# Fitting a nanobody to a Pseudoalteromonas antitoxin

A tryptophan, with its broad double ring, sits in a helix at the site considered here. It belongs to our target, an MbcA/ParS/Xre antitoxin family protein from Pseudoalteromonas. The binder is a nanobody of 113 residues, whose variable loops are called CDR1, CDR2 and CDR3. All structures and binding outcomes below are computed predictions, and none comes from an experiment.

Target sequence: MDKVRQEDLQRTAQVALKTFFNIMKAWQIEPYKQKTLLGARGAHIYEQWQQGCAGSLSEDVLIRISYVIGIYRGLGLIFNDRLQADSWINKPNEHFDGLSALEYILDDVDEGLKNVRTLIDII

Starting binder: DVQLVESGGGLVQPGGSLRLSCAASESLSNFPVMAWYRQGPGEQRELVAVINNDGRTNYADSVKGRFTISRDNAKNMVYLLMSNLRPEDTAVYYCNRPLGGPWGQGTQVTVSS

Backbone model:
């Protein structure tokens, strides 16, 4: 029971991280900003996560990843072109007074992710 | 940049009806989601109605049951049918794609006796 539950948590963490890093590649986000989005403290933790070497992830990390995935999917629903959808996070826009959504999020990651997810969740 | 031209606004009595039109300068098939927004005096622009290519819609609570968004991709048109209008519906109405820019001139709707 406990071993099976730990293996399930590990698989969940590995899938979540793989998906997150695929999105980071699609959005062309540099590593320092990726660390901030995850809340990954220290270079060794980030490198381990990139290689899929995570045991389990804390709830706050999984929530941040879930918001990133939700934003990615929502952008794909709004734009007819994946390139336009993937470029949006970095473009300055009026919703954030000339900041990009990424810049807005990095100022306060948990609140920023929540607010951007809400902006995109229109259908 | 696509150009969107809103029209069909005007002065109307409470309880009246009005149909707004939005003409797009390029094929609406390029825009999976289209929306109507409005901005009342001294207010922020707010989302009113949304429609996607497969006909799914969503509405602000304040207009549910009174407003109907529709689109005609063959004519490159988006419409907003407004019924049972109230003074608080007074605003400049804009169409746009969500997360898009720039905004057009809009069309003024004034609901007054």
């Amino acid at each position: 029971m406990d071993k099976v539950r730990q293996e399930d948590l590990q698989r969940t963490a590995q899938v979540a991280l793989k998906t997150f890093f695929n999105i980071m590649k699609a959005w062309q986000i540099e590593p320092y900003k990726q660390k901030t989005l995850l809340g990954a403290r220290g270079a060794h933790i980030y490198e381990q996560w990139q290689q899929g070497c995570a045991g389990s992830l804390s709830e706050d990390v999984l929530i941040r990843i879930s918001y990133v995935i939700g934003i990615y999917r929502g952008l794909g629903l709004i734009f007819n072109d994946r390139l336009q959808a993937d470029s949006w996070i970095n473009k300055p826009n009026e919703h954030f007074d000339g900041l990009s959504a990424l810049e807005y999020i990095l100022d306060d990651v948990d609140e920023g992710l929540k607010n951007v997810r809400t902006l995109i969740d229109i259908i | 940049d696509v150009q969107l031209v809103e029209s069909g606004g005007g002065l109307v009595q409470p309880g009246g009806s009005l149909r707004l039109s939005c003409a797009a300068s390029e094929s609406l098939s390029n825009f999976p989601v289209m929306a109507w927004y409005r901005q009342g005096p001294g207010e922020q622009r707010e989302l009113v109605a949304v429609i996607n290519n497969d006909g799914r819609t969503n509405y602000a609570d304040s207009v549910k049951g009174r407003f109907t968004i529709s689109r005609d991709n063959a004519k490159n048109m988006v419409y907003l049918l407004m019924s049972n209008l109230r003074p608080e519906d007074t605003a400049v109405y804009y169409c746009n794609r969500p997360l898009g820019g720039p905004w057009g001139q809009g069309t003024q709707v004034t609901v007054s006796s």

Numbering runs sequentially along each chain and follows no antibody scheme. Every edit is made in the binder, and each variant is built on the best design so far.

## Variant 1

The edits are P to A at position 32 in CDR1, N to S at position 52 in CDR2, and P to Y at position 98 in CDR3. The starting binder has no reliable placement on the target, so the old residues have no contacts to describe. With these edits, the binder is predicted to bind far more readily, and all three carry forward.

Y98 packs against target I78 and I122 and hydrogen-bonds to the backbone of target L119. S52 rests on target I123, while A32 only grazes target L77, I78 and N80. Tyrosine plausibly suits this spot by pairing a ring for nonpolar packing with a hydroxyl for the backbone, though the edits share the credit.

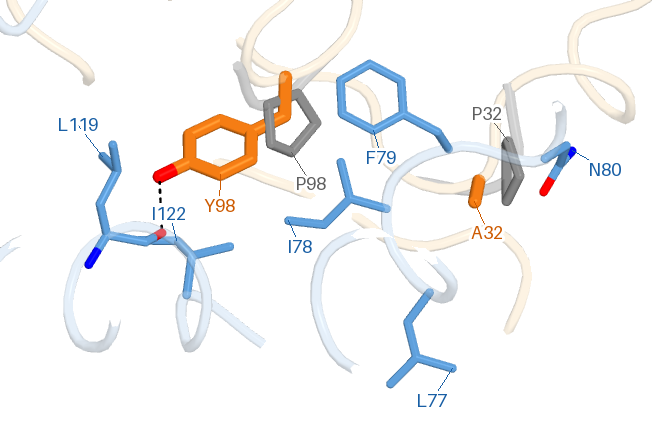
P to Y at position 98 and P to A at position 32 near target L77, I78, N80, L119 and I122, with old side chains gray, new ones orange and target residues blue. In every panel, a dashed line is a polar contact in that particular model; the text counts only contacts that most of the models share.

## Variant 2

The edit is A to P at position 32, restoring proline where alanine grazes target L77, I78 and N80. This mutant is expected to bind more avidly than the best design so far, and the edit stays.

P32 packs against target I78, F79 and N80, although binder N30 loses its backbone hydrogen bond to target N80. The ring probably repays that loss by offering more surface and stiffening the loop.

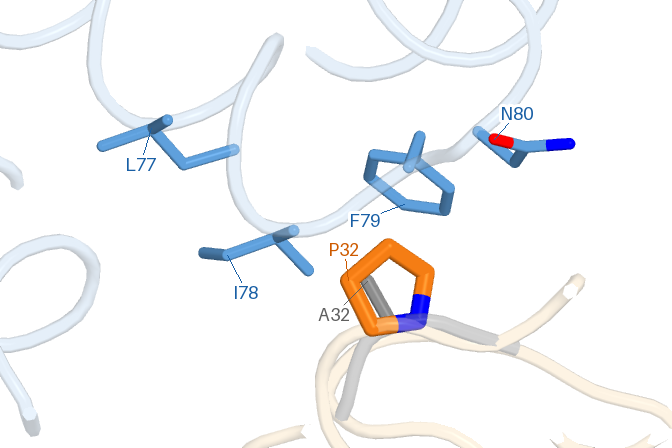
A to P at position 32, beside target L77, I78, F79 and N80.

## Variant 3

The edits are S to Y at position 52, N to K at position 58 and L to P at position 99. S52 rests on target I123, N58 hydrogen-bonds to the backbone of target I122, and L99 lies against target W88 and L119. The variant is predicted to perform far worse than the best design so far and is dropped.

No dependable complex emerges. Proline may distort CDR3 and remove leucine's packing, but the larger CDR2 residues could also be responsible.

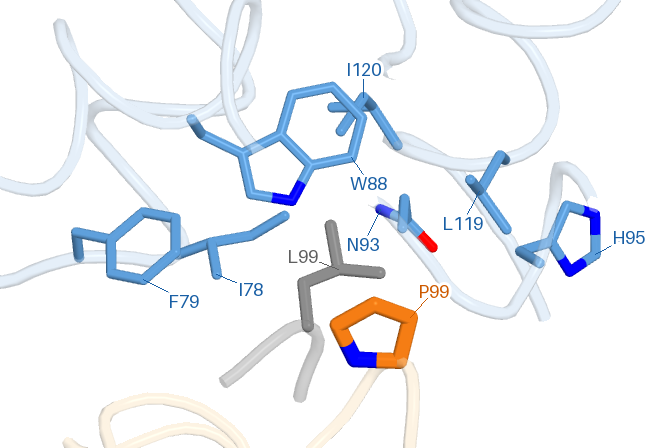
L to P at position 99, with target I78, F79, W88 and L119.

## Variant 4

The edit is V to N at position 50, where the CDR2 valine packs against I122 and I123 at the end of the target chain. After this edit, the binder is predicted to bind far more loosely, so valine stays.

The binder has no convincing placement. A likely reason is that a polar amide pressed against isoleucine side chains gives up water without gaining hydrogen-bond partners.

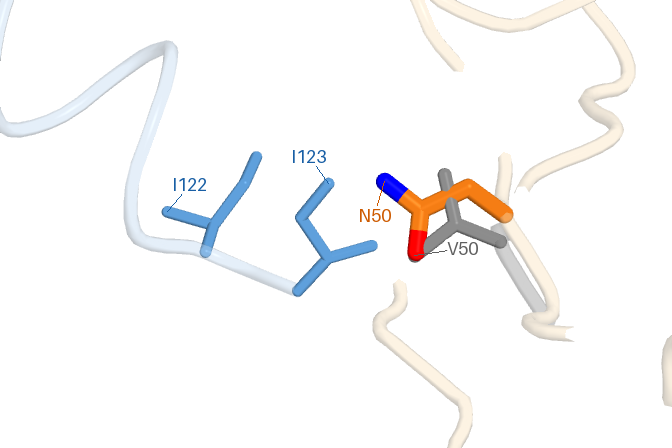
V to N at position 50, beside target I122 and I123.

## Variant 5

The edits are S to A at position 29, P to I at position 32 and N to T at position 58. S29 has no consistent contact, P32 packs against target I78, F79 and N80, and N58 bonds to the backbone of target I122. Predicted binding is worse than that of the best design so far, and the edits are discarded.

A29 remains unengaged, T58 keeps the hydrogen bond, and I32 meets target L77, I78 and N80. Binder L99 gains a backbone hydrogen bond to target W88. Losing proline's rigidity and its contact with target F79 may outweigh that gain.

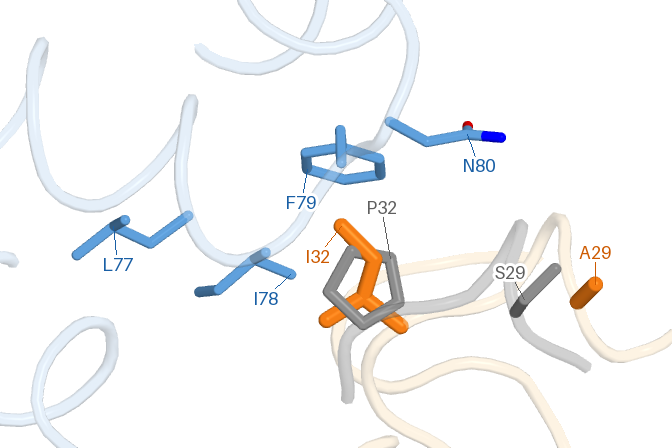
P to I at position 32 and S to A at position 29, with target L77, I78, F79 and N80.

## Variant 6

The edits are P to G at position 32, V to I at position 50 and R to K at position 97. P32 meets target I78, F79 and N80, V50 meets target I122 and I123, and R97 hydrogen-bonds to target Q84. So edited, the binder is expected to bind less readily, and nothing is kept.

I50 and K97 preserve those contacts, but G32 only brushes its neighbours, and binder S52 leaves target I123. New backbone hydrogen bonds link binder S29 to target N80 and binder V33 to target I78. Glycine's flexibility and lack of a side chain are plausible costs, though not tested separately.

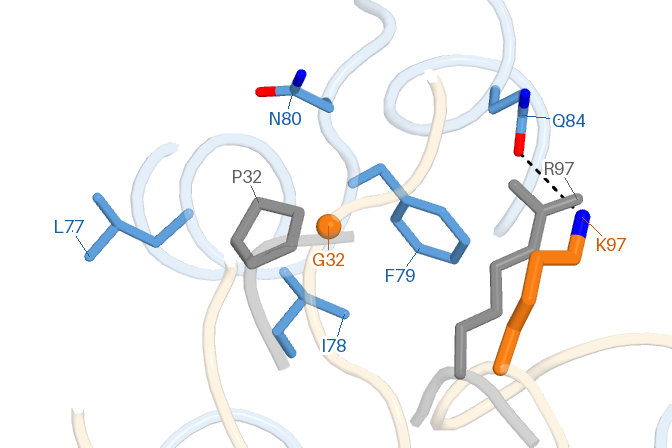
P to G at position 32 and R to K at position 97, with target I78, F79, N80 and Q84.

## Variant 7

The edits are N to S at position 30, N to H at position 58 and L to I at position 99. N30 grazes target N80, N58 bonds to the backbone of target I122, and L99 lies against target W88 and L119. In the prediction, this variant performs worse than the best design so far and is set aside.

S30 still grazes target N80, and H58 packs against target I122 without the hydrogen bond. I99 reaches target I78, F79, W88, H95 and L119, with a backbone hydrogen bond to W88. Binder Y37 gains packing with target H95, and binder R56 bonds to the backbone of target I123. However, binder P32 loses target F79 and binder L47 loses target I122. The losses may matter more than the gains: broader contact need not mean a better fit.

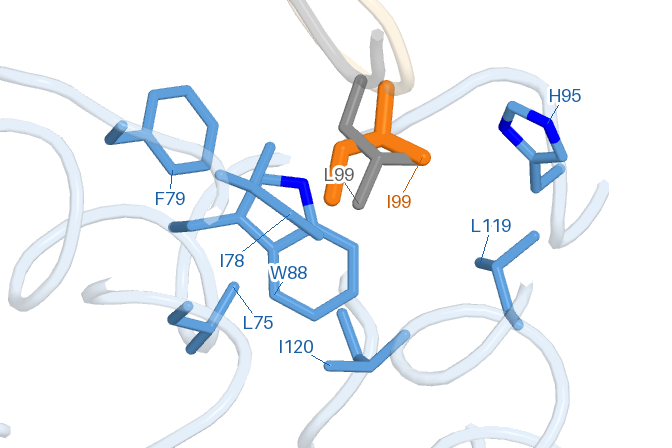
L to I at position 99, with target I78, F79, W88, H95 and L119.

## Variant 8

The edits are V to F at position 33, G to S at position 100 and G to E at position 101. V33 in CDR1 packs against target I78, while neither CDR3 glycine has a lasting contact. After these edits, the binder is predicted to bind tighter, and all three carry forward.

F33 spans target I78, I122 and I123. S100 brushes target F79, and E101 sits near target E94, which is also negative. Binder L99 gains a backbone hydrogen bond to target W88, while binder S52 loses its packing with target I123 and binder R97 its bond to target Q84. An aromatic ring bridging separate nonpolar segments is an attractive explanation, but its contribution is not isolated.

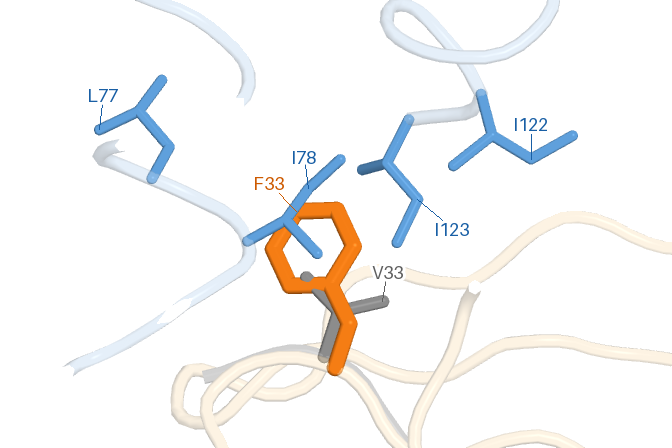
V to F at position 33, with target L77, I78, I122 and I123.

## Variant 9

The edits are S to N at position 52 and R to K at position 56, both in CDR2. S52 now only skims target I123, while R56 packs against it. Computed binding is better than that of the best design so far, and both edits stay.

N52 and K56 both pack against target I123, and binder F33 extends to target L77. The pair probably fits more snugly around the end of the target chain.

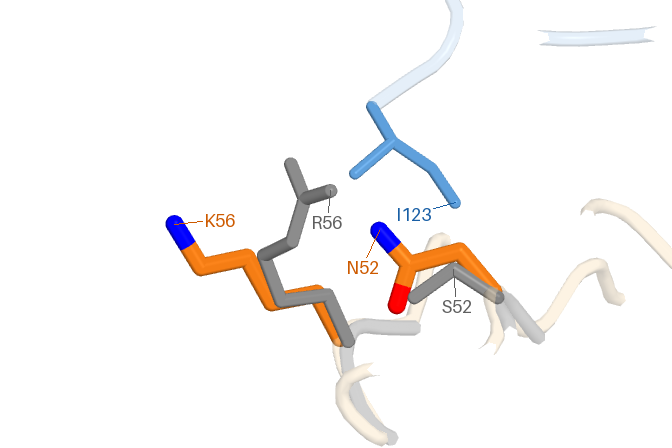
R to K at position 56 and S to N at position 52, beside target I123.

## Variant 10

The edits are P to A at position 32, Y to R at position 98 and L to F at position 99. P32 rests on target N80. Y98 packs against target I78 and I122 and bonds to the L119 backbone, while L99 meets target I78, W88 and L119. With these edits, the binder is predicted to bind far less readily, and none is kept.

No trustworthy arrangement is found. Alanine has already fared worse than proline at position 32, and adding charge and bulk in CDR3 may compound that.

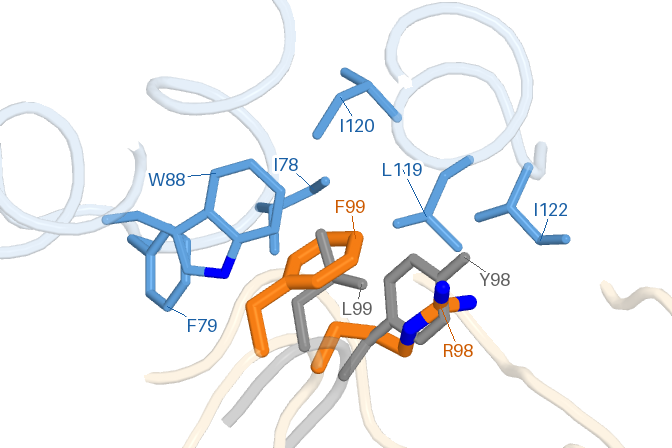
L to F at position 99 and Y to R at position 98, laid onto the earlier design's pose, with target I78, W88, L119 and I122.

## Variant 11

The edit is S to R at position 100, where serine lightly touches target F79. This mutant is expected to bind far less avidly than the best design so far, so serine stays.

The binder's placement becomes uncertain, which the loss of so light a contact does not explain. Perhaps a long, charged side chain cannot be accommodated beside the target's phenylalanine.

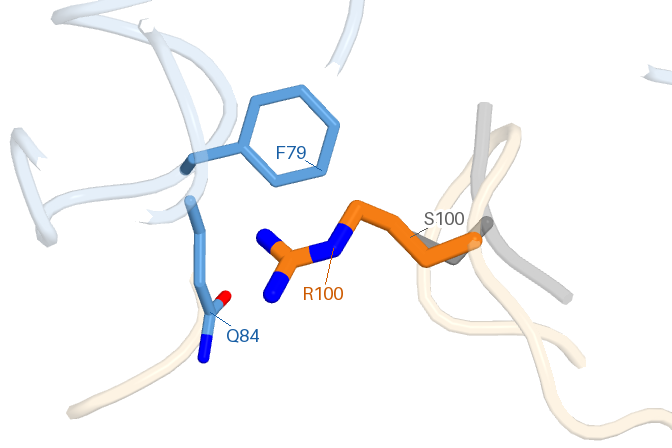
S to R at position 100, laid onto the earlier design's pose, with target F79 and Q84.

## Variant 12

The edit is Y to K at position 98. Tyrosine covers target I78 and I122 and bonds to the backbone of target L119. The variant is predicted to perform far worse than the best design so far and is dropped.

There is no reliable complex to inspect. Lysine presumably cannot replace the flat ring, and it brings a charge to a nonpolar surface.

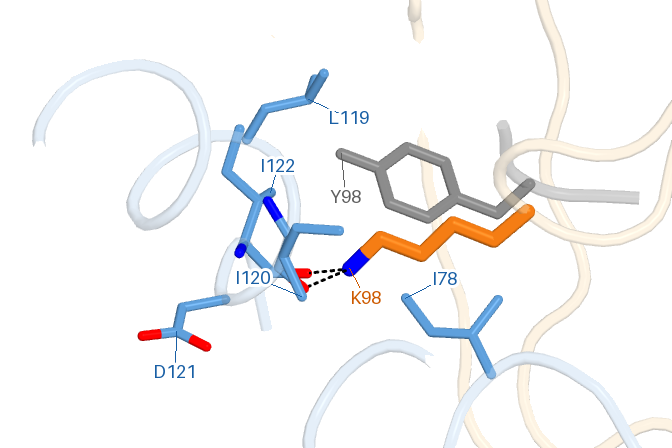
Y to K at position 98, with target I78, L119, I120, D121 and I122.

## Variant 13

The edits are F to W at position 33, K to Y at position 56 and Y to V at position 98. F33 spans target L77, I78, I122 and I123, K56 meets target I123, and Y98 engages target I78, I122 and L119. After these edits, the binder is expected to bind far more loosely, and all are discarded.

The binder settles into no clear position. Valine probably lacks tyrosine's reach, and the larger residues at 33 and 56 may crowd the interface.

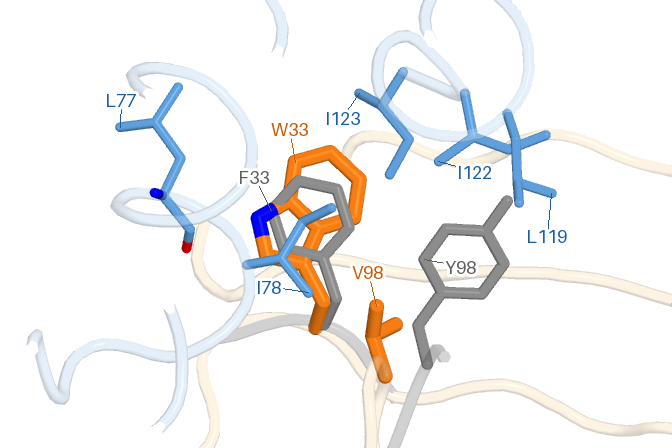
F to W at position 33 and Y to V at position 98, laid onto the earlier design's pose, with target L77, I78, L119, I122 and I123.

## Variant 14

The edits are S to R at position 29, F to P at position 33 and N to R at position 58. S29 grazes target N80, F33 covers target L77, I78, I122 and I123, and N58 bonds to the backbone of target I122. Modelled binding is far worse than that of the best design so far, which stands.

No contacts can be assigned with confidence. Losing the bridging ring could account for this, as could either bulky arginine.

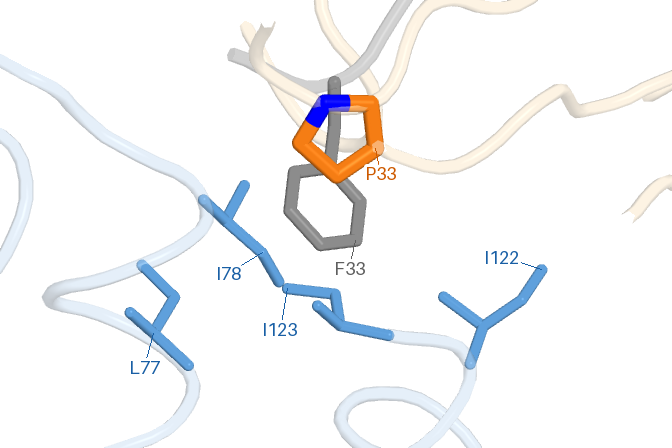
F to P at position 33, with target L77, I78, I122 and I123.

## Variant 15

The edit is Y to N at position 98, where tyrosine packs against target I78 and I122 and bonds to the L119 backbone. With asparagine, the binder is predicted to bind far less readily, so tyrosine stays.

The complex is poorly defined. Asparagine can form hydrogen bonds, but it is probably too short to reach the same partner and too polar to cover the isoleucines.

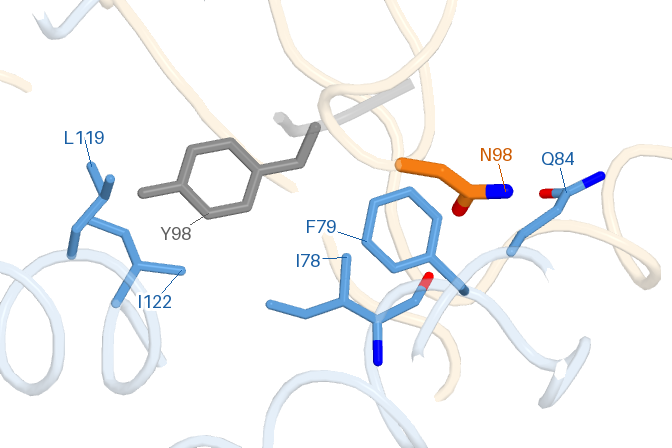
Y to N at position 98, laid onto the earlier design's pose, with target I78, F79, L119 and I122.

## Variant 16

The edit is L to Y at position 99. Leucine nestles against target I78, W88 and L119, and its backbone hydrogen-bonds to W88. This mutant is expected to bind far less avidly than the best design so far and is not kept.

No credible placement results. The space that suits leucine may be too tight for a long, rigid side chain with a polar tip.

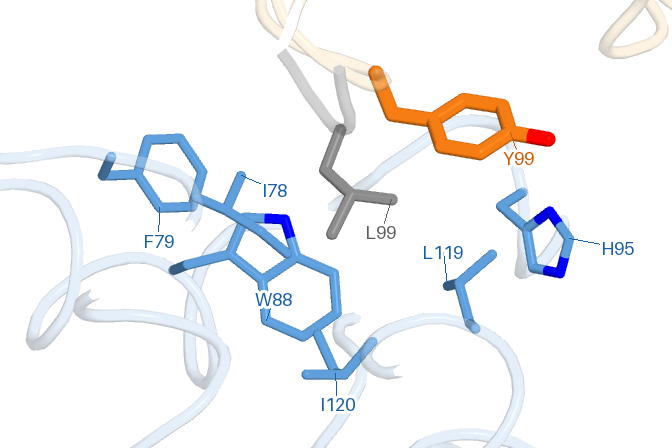
L to Y at position 99, laid onto the earlier design's pose, with target I78, F79, W88 and L119.

## Variant 17

The edits are S to G at position 29 and L to V at position 99. S29 skims target N80, and L99 packs against target I78, W88 and L119. In the prediction, the variant performs far worse than the best design so far, and both edits are dropped.

Its position on the target is unresolved. Valine may be too short to fill leucine's place, although glycine could also loosen CDR1.

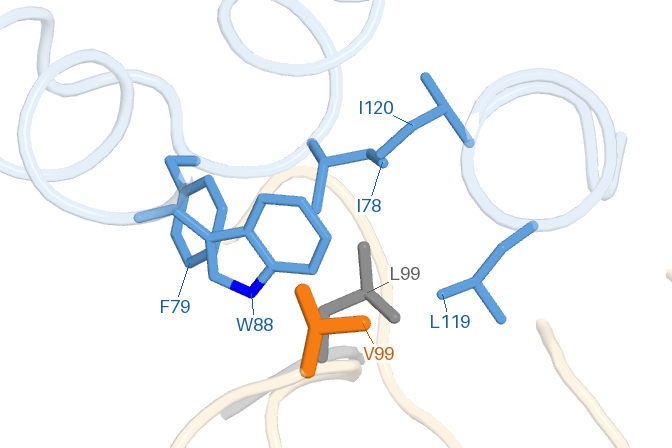
L to V at position 99, laid onto the earlier design's pose, with target I78, F79, W88 and L119.

## Variant 18

The edit is Y to R at position 98, this time alone, replacing the residue that engages target I78, I122 and the L119 backbone. After this edit, the binder is predicted to bind far more loosely, and tyrosine remains.

No dependable complex forms in the prediction. Arginine has a flat, hydrogen-bonding end, but its charge probably suits the isoleucines as poorly as lysine's does.

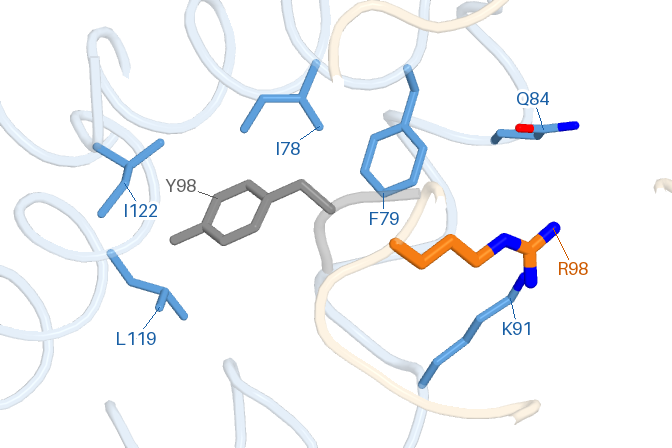
Y to R at position 98, laid onto the earlier design's pose, with target I78, F79, L119 and I122.

## Variant 19

The edits are V to M at position 50 and S to I at position 100. V50 lies against target I122 and I123, and S100 brushes target F79. Predicted binding is far worse than that of the best design so far, and neither edit is kept.

The binder cannot be placed reliably. Both replacements are nonpolar but larger, so crowding at either position is a reasonable guess.

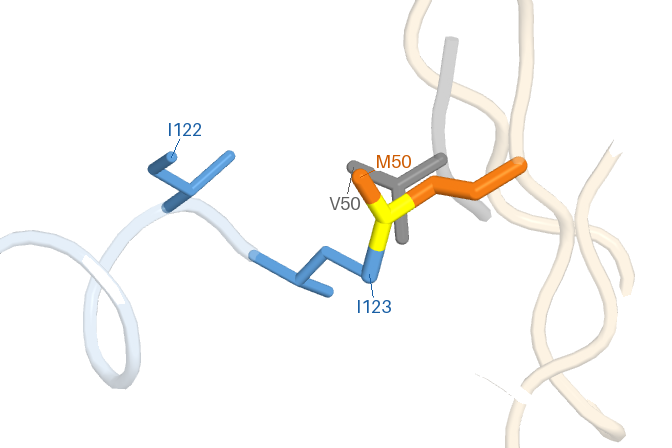
V to M at position 50, beside target I122 and I123.

## The final design and what the target wants

The best design overall is variant 9, which has a confidently modelled interface and is predicted to bind far better than the start. It differs from the start at F33, K56, Y98, S100 and E101.

Final binder: DVQLVESGGGLVQPGGSLRLSCAASESLSNFPFMAWYRQGPGEQRELVAVINNDGKTNYADSVKGRFTISRDNAKNMVYLLMSNLRPEDTAVYYCNRYLSEPWGQGTQVTVSS

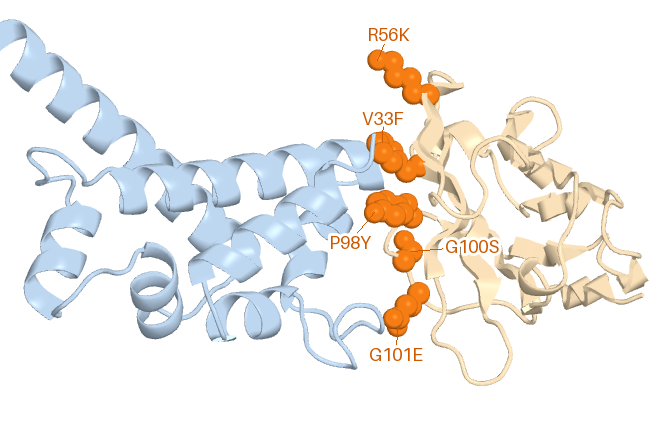
The whole final complex, with the target pale blue, the binder pale orange and the side chains that differ from the start as orange spheres.

The predictions favor a binder that closely covers the nonpolar surface formed by target I78, W88, L119, I122 and I123. In CDR3, that means tyrosine at 98, which combines ring packing with a hydrogen bond to the target backbone, and leucine at 99, against the tryptophan. In CDR1, they favor proline at 32 and, on evidence from combined edits, phenylalanine at 33.

In CDR2, the favored design surrounds the target's last two isoleucines with a compact, nonpolar V50, packing from N52 and K56, and a hydrogen bond from N58. The binder's framework also takes part: L47 packs against target I122, while R45 forms a salt bridge and W103 a hydrogen bond with target E94. Binder E101 bonds to the backbone of that same glutamate, though the like charges leave its value uncertain.

Single edits give the clearest things to avoid: lysine, arginine or asparagine at 98, tyrosine at 99, asparagine at 50, arginine at 100 and, less severely, alanine at 32. Combined edits further suggest keeping position 100 small and preserving the shapes at 50 and 99, since variants with other nonpolar residues there are also predicted to bind less well.